Changing a minibinder one residue at a time against a Chlorobiales blue light sensor protein

Target, the blue light sensor protein or a domain of it: MGLYRLVYYSVASDTLSLEDVKEISRKASLNNAKRAISGALLFCEGKFLQTLEGGIHEVNYTLSRIMQDPRHKDIKLLEFKRVAKRMFRGWDMSLVFFATAREFQAEYSKYSAVREFDPLAMEPESCIELLHELIEKSRRNPLTMSAA

Starting binder, 94 residues: NEEEEDSEEGEDSEEGREKFLDAIFEILKILRKKGRGSLVIFYNEPRREGAIRLGSALIKDGVLTKEEVIKILKKYKNGVNAARQLLKLVKAKQ

In silico complex, binder last:
Amino acid sequence: MGLYRLVYYSVASDTLSLEDVKEISRKASLNNAKRAISGALLFCEGKFLQTLEGGIHEVNYTLSRIMQDPRHKDIKLLEFKRVAKRMFRGWDMSLVFFATAREFQAEYSKYSAVREFDPLAMEPESCIELLHELIEKSRRNPLTMSAA
Amino acid sequence: NEEEEDSEEGEDSEEGREKFLDAIFEILKILRKKGRGSLVIFYNEPRREGAIRLGSALIKDGVLTKEEVIKILKKYKNGVNAARQLLKLVKAKQ
């Protein structure tokens, strides 16, 4: 059984609340753990960007459930392919939340010609790389309690 | 009432995770009123690590000082309790 990765983009519904984002991320974490799926979900400027890695059946099932979710509009599958290894740790679903792309401009500007958060204007592989960079930067930047 | 003593039990239970997420999302709600808010949540990491990451984000955004965050993180070892105390302090500054 091969390992697969997809990345998709969607627009949040006009009525989406922060409570909805919390529930989306909670349900995604439970489903991903259950199905051995790893990945990341970014919410920024009213848009979702998500990558999922796992077995072909589990990733396809999860995508089908996402496509039926009314909290997503204009879902666009940017890439779905077989991969040699996981890029995201374990079964850990990460939620990355930024109000605007300016908050991660150094990372974003490497892949985008525009300031607005627009995954459709990026290479699909660049979307995945961006998500990975944001997550790994967060892991490496803990507040040191013992340095004082 | 939420003010349990800083105990180690329950922070990574289902109930503890929900309380932790509630605190984080209340903080995000406050920050978004000011057009800000940057946070990474690792749903399955230990709550203590998540609380430290939350404190670091609040320092970076200029919401709390390093001294304020460190004081809370040293006093409250339980990650859920620490996150709730960070929320209380964020609310007090509104």

The site centered on a target strand, D92 to F98, which paired backbone to backbone with the binder's strand. On one side, binder helix 1 lay against the target helix bearing L18, V21 and K22. On the other, binder F42 met target I135, S138 and R139, while helices 2 and 3 reached L143 and M145 in the target's tail. All structures and binding outcomes here were computed, and none was measured. Each mutant was compared with the current lead, initially the starting binder.

1. S56V changed a small polar residue in helix 2 that grazed target N141 and L143. The variant was predicted to show far weaker binding than the current lead and was dropped. No reliable bound pose emerged, so its contacts were unknown. A branched side chain may have been too bulky here.

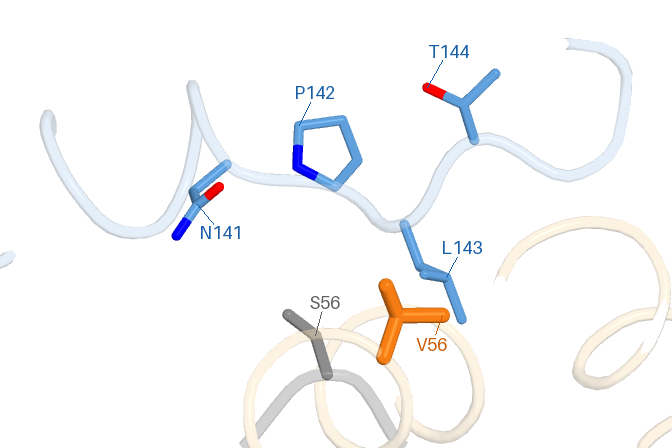
S56V laid onto the earlier design's pose near target N141 to T144, with the old side chain gray, the new one orange and target residues blue. Here and below, any dashes link polar atoms that lie close in one sampled model; a bond that most other predictions lack is treated as absent in the text.

2. K29W replaced a helix 1 lysine that rested against target L18. In the model, this variant bound about as well, and the lead stood. Tryptophan covered target S17, L18 and V21, but binder R32 lost L18 and binder Y43 lost target R26. The gains and losses may have canceled.

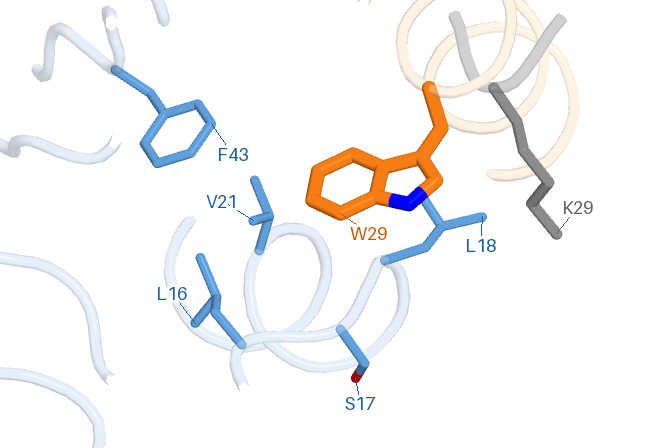
K29W with target L16, S17, L18, V21 and F43.

3. G37W altered the loop glycine just before the binder's strand, whose backbone hydrogen-bonded to target A99. Carrying G37W, the binder was predicted to be weaker, and glycine stayed. Tryptophan kept that bond and lay against target F97, F98 and A99, but binder F25 lost target L95 and binder R32 lost target F97. The large ring probably disturbed the packing around it.

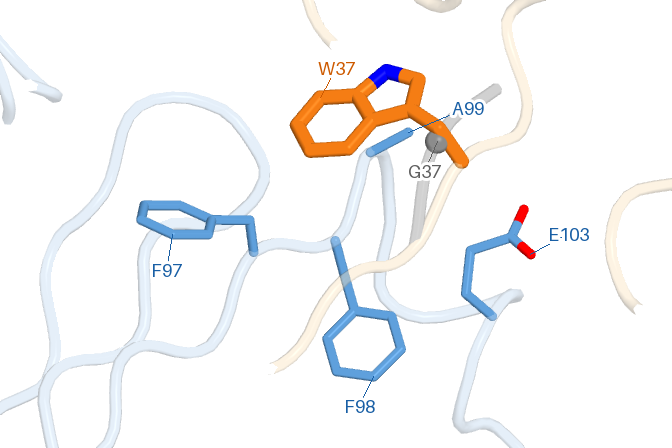
G37W with target F97, F98, A99 and E103.

4. V40M lengthened a strand residue that touched target V96 and S138. With this change, predicted binding was poorer, so it was set aside. Methionine additionally reached target F98 and L134, while binder F42 lost target R139. Valine's short, branched side chain favors strands and may have fitted better than a flexible one with more reach.

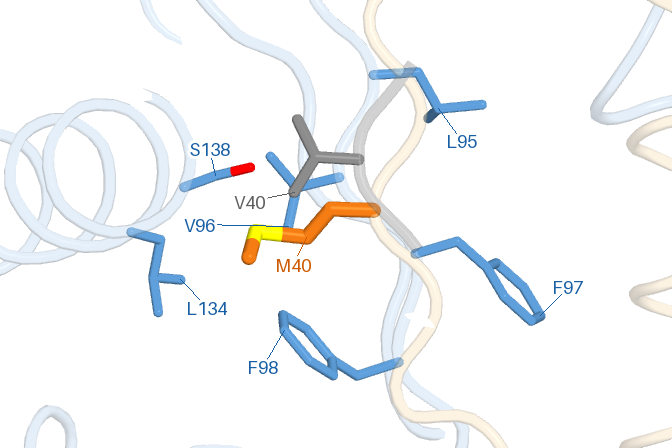
V40M with target L95 to F98, L134 and S138.

5. Y43I changed a loop tyrosine that lay against target R26 and S29 and made a backbone hydrogen bond to target M93. Taken alone, this variant was expected to bind less tightly than the current lead and was not kept. Isoleucine touched target S29 and L95 without the M93 bond, and binder F25 and I41 both lost L95. It may have been a poor substitute for a broad, flat ring.

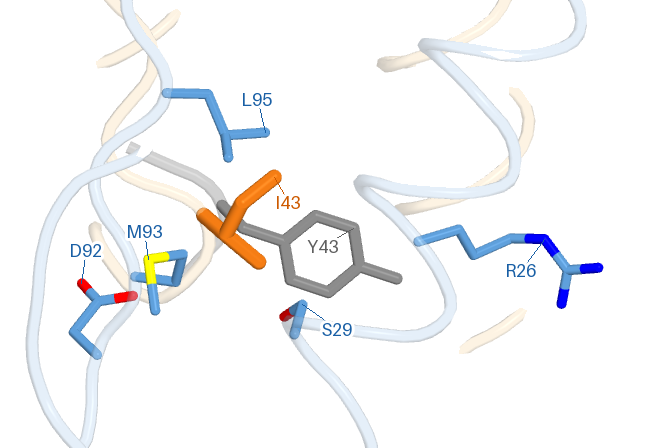
Y43I with target R26, S29, D92, M93 and L95.

6. N44E put a negative charge on a loop residue that only brushed target S29, W91 and D92. The variant was predicted to show weaker binding and was discarded. Glutamate formed a hydrogen bond with target S94 and a salt bridge with R139, while binder Y43 lost target R26. The new bonds may not have repaid the cost of drawing a charge out of water near the acidic target D92.

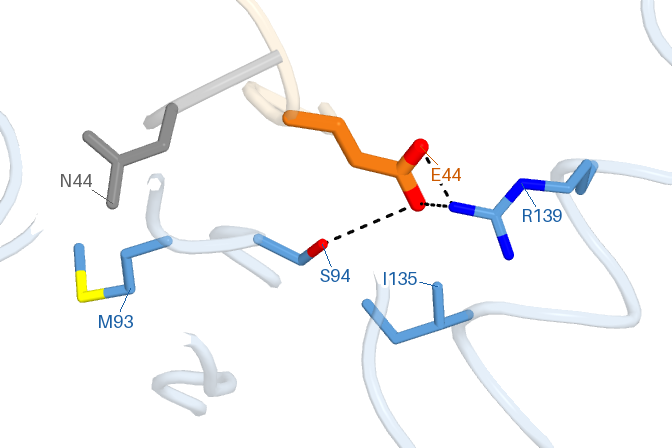
N44E, with the old binder laid onto the new pose, near target M93, S94, I135 and R139.

7. R53S shortened a helix 2 arginine that hydrogen-bonded to target S138. The variant bound worse in the model, and arginine remained. Serine made no lasting contact with the target, presumably because it was too short to span the gap.

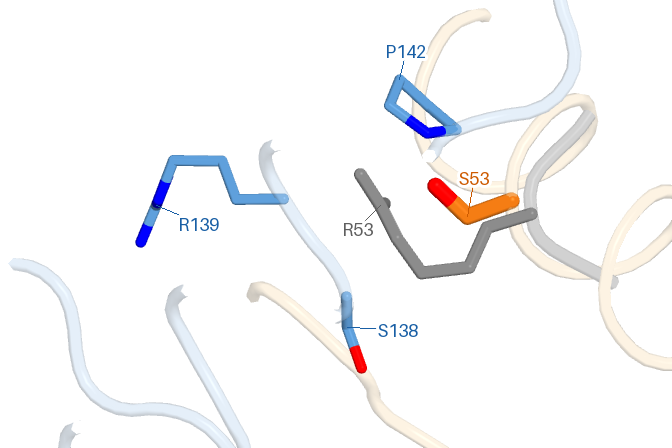
R53S with target S138, R139 and P142.

8. Y43F removed the hydroxyl from the loop tyrosine that touched target R26 and S29 and bonded through its backbone to M93. Carrying Y43F, the binder was predicted to be stronger, and it became the current lead. Phenylalanine settled against target S25, S29 and L95, and binder N44 gained a hydrogen bond to target D92. Together with Y43I, this suggested that the spot suited an aromatic ring, preferably one with no polar tip to accommodate.

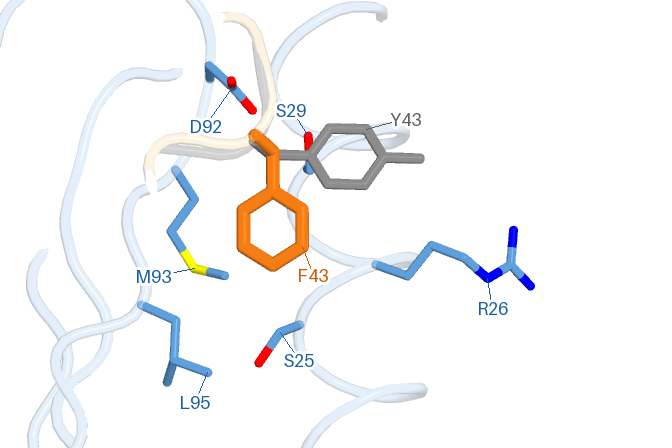
Y43F with target S25, R26, S29, D92, M93 and L95.

9. L73Y enlarged a helix 3 leucine that had met target M145. With this change, binding was expected to be poorer, and it was left behind. Tyrosine found no stable partner on the target, and binder S56 lost contact with target L143. The larger, more polar residue may have unsettled the way the tail lay across helices 2 and 3.

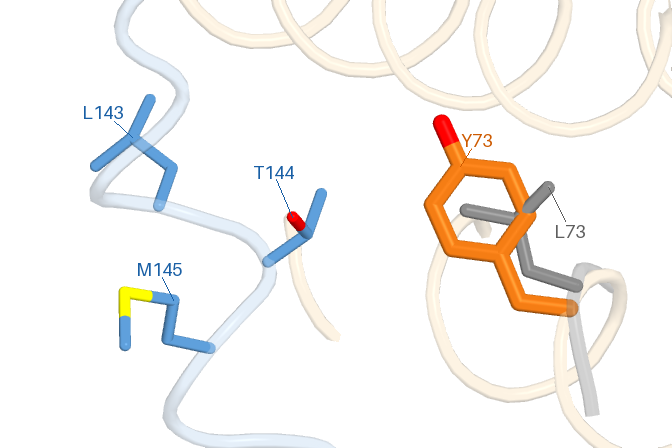
L73Y with target L143, T144 and M145.

10. I52K placed a charge on a helix 2 residue that sat against target L143. Taken alone, the variant was predicted to bind about as tightly as the current lead, which was retained. Lysine only skimmed target L143 and M145, while binder I70 picked up M145. Either the isoleucine contact mattered little or the new one made up for it.

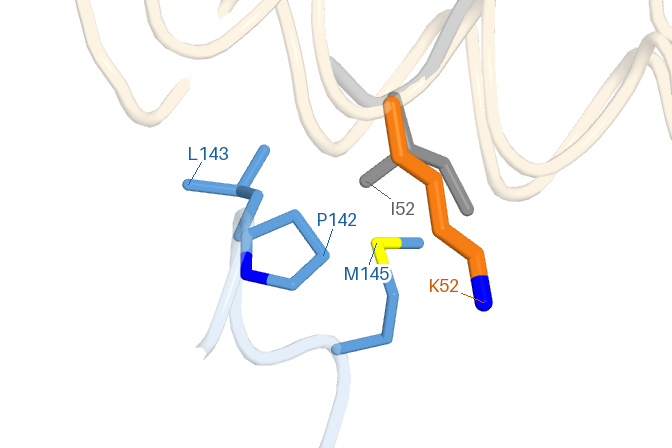
I52K with target P142, L143 and M145.

11. S38F introduced a ring at a strand position touching target F98. The variant was expected to show weaker binding and was dropped. Phenylalanine still reached only F98, while binder R32 lost target F97, binder F43 lost target L95, and binder N44 lost its bond to target D92. The added bulk probably shifted the binder along much of the site.

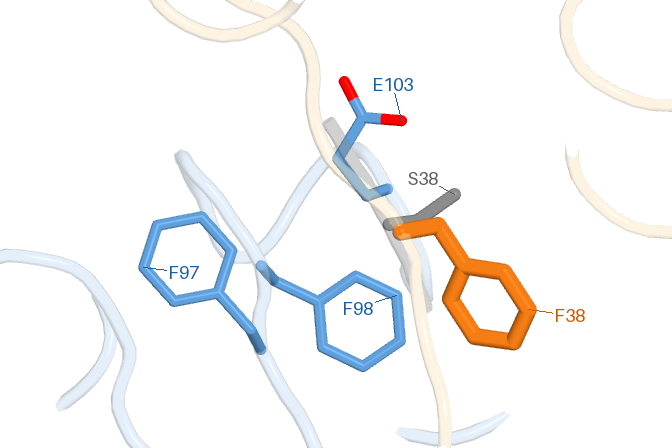
S38F with target F97, F98 and E103.

12. L39Y changed the next strand residue, whose backbone hydrogen-bonded to target F97. This variant bound worse in the model, so leucine stayed. The bond persisted and no contacts changed, leaving the result unexplained by the interface. Tyrosine may have fitted the binder's own fold less well.

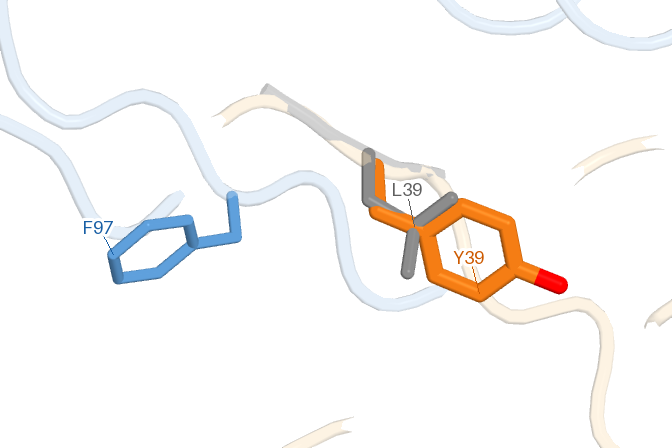
L39Y with target F97.

13. F42Y added a hydroxyl to the loop ring nestled among target S94, I135, S138 and R139. Carrying F42Y, the binder was predicted to be far weaker, and the change was rejected. Tyrosine kept those neighbors and hydrogen-bonded to the backbone of I135 and R139, while binder N44 lost its bond to target D92. The pocket may have had too little room for a hydroxyl, or burying it may have cost more than the new bonds returned.

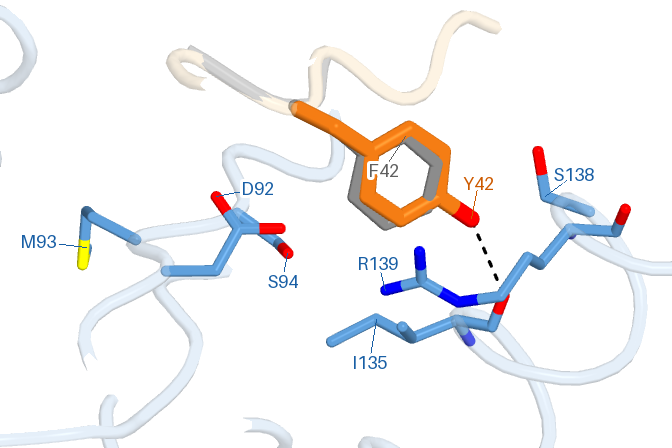
F42Y with target D92 to S94, I135, S138 and R139.

14. F25M replaced a helix 1 ring that spanned target L18, V21, K22 and L95. With this change, predicted binding was poorer, and phenylalanine was kept. Methionine held on to K22 alone, and binder N44 again lost its bond to target D92. The slimmer side chain apparently could not fill the greasy patch between the target's helix and strand.

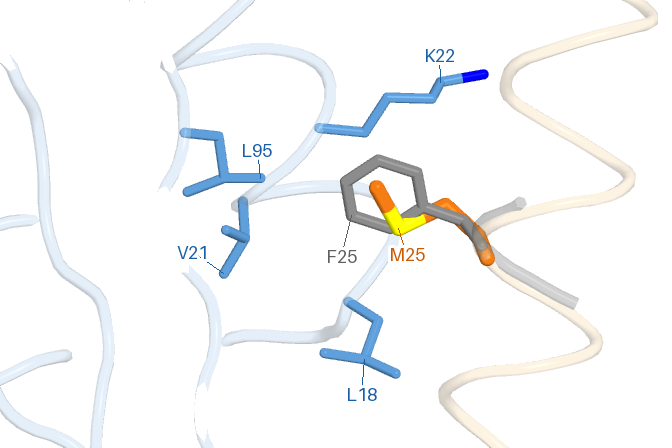
F25M with target L18, V21, K22 and L95.

15. R32Y exchanged a helix 1 arginine that lay against target L18, F43 and F97. Taken alone, the variant was expected to bind more tightly and became the current lead, carrying both Y43F and R32Y. Tyrosine kept those contacts and added target A99. These partners were all nonpolar, so an aromatic ring probably suited them better than a flexible, charged side chain.

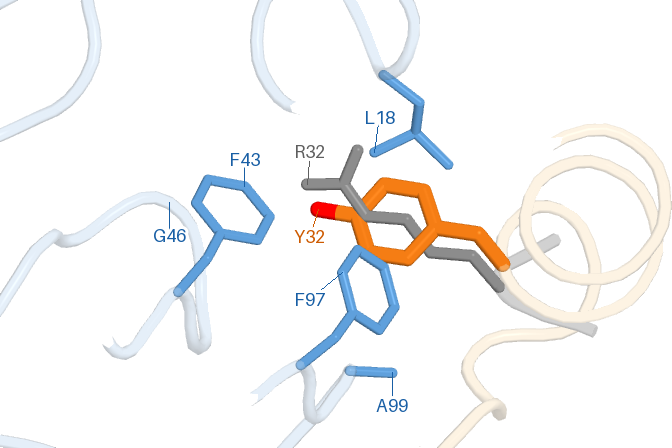
R32Y with target L18, F43, G46, F97 and A99.

16. S56I altered the helix 2 serine, which now lightly touched target P142 and L143. The variant was predicted to show far weaker binding and was not adopted. Isoleucine reached target M145, but binder I52 lost target L143, binder R53 lost its bond to the target S138 backbone, and binder Y32 lost target A99. As with valine, a branched nonpolar group may have crowded the tail or fitted the binder's helix poorly.

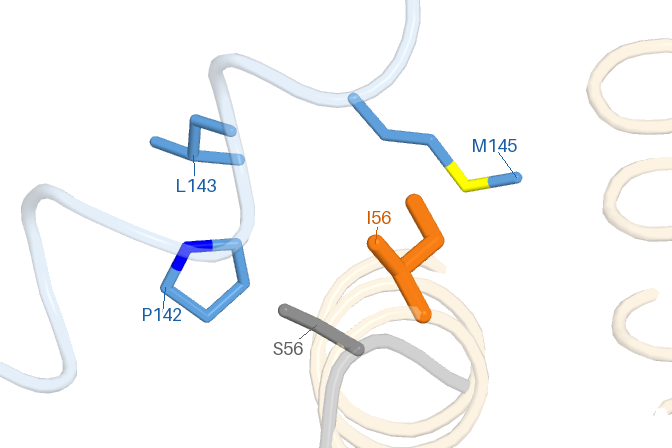
S56I with target P142, L143 and M145.

The best design overall was R32Y/Y43F, predicted to bind far better than the starting binder and with a confidently modelled interface.

Its sequence: NEEEEDSEEGEDSEEGREKFLDAIFEILKILYKKGRGSLVIFFNEPRREGAIRLGSALIKDGVLTKEEVIKILKKYKNGVNAARQLLKLVKAKQ

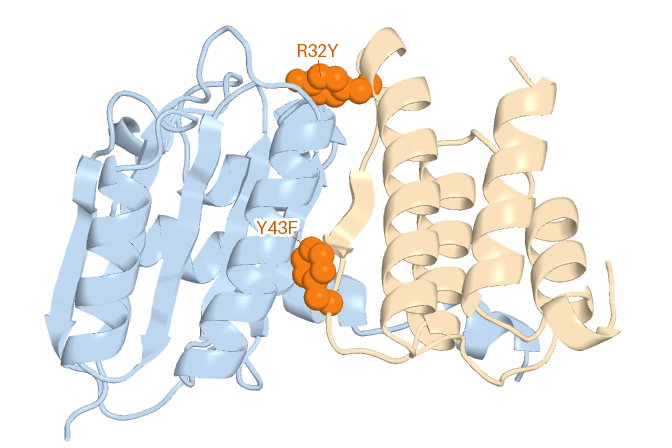
The final complex, with the target pale blue, the binder pale orange and the side chains that differ from the start as orange spheres.

For this target, the predictions favored a paired strand flanked by well-fitted aromatic rings. Binder G37, L39 and I41 supplied backbone bonds to target A99, F97 and L95, and positions 37 to 40 did better with their original residues than with the larger ones tried. On helix 1, the models favored phenylalanine at 25 against target L18, V21, K22 and L95, and tyrosine at 32 against target L18, F43, F97 and A99. In the binder's loop, they preferred phenylalanine to tyrosine at both 42 and 43, and neutral asparagine to glutamate at 44. Near the target's tail, they favored a long arginine at 53 to reach S138, a small serine at 56 and leucine at 73. Binder positions 29 and 52 each tolerated a very different residue.

The changes the predictions most disfavored were a branched nonpolar side chain at 56 and a hydroxyl on the ring at 42. Extra contacts or hydrogen bonds at the changed residue were a poor guide on their own, and often came with the loss of contacts elsewhere.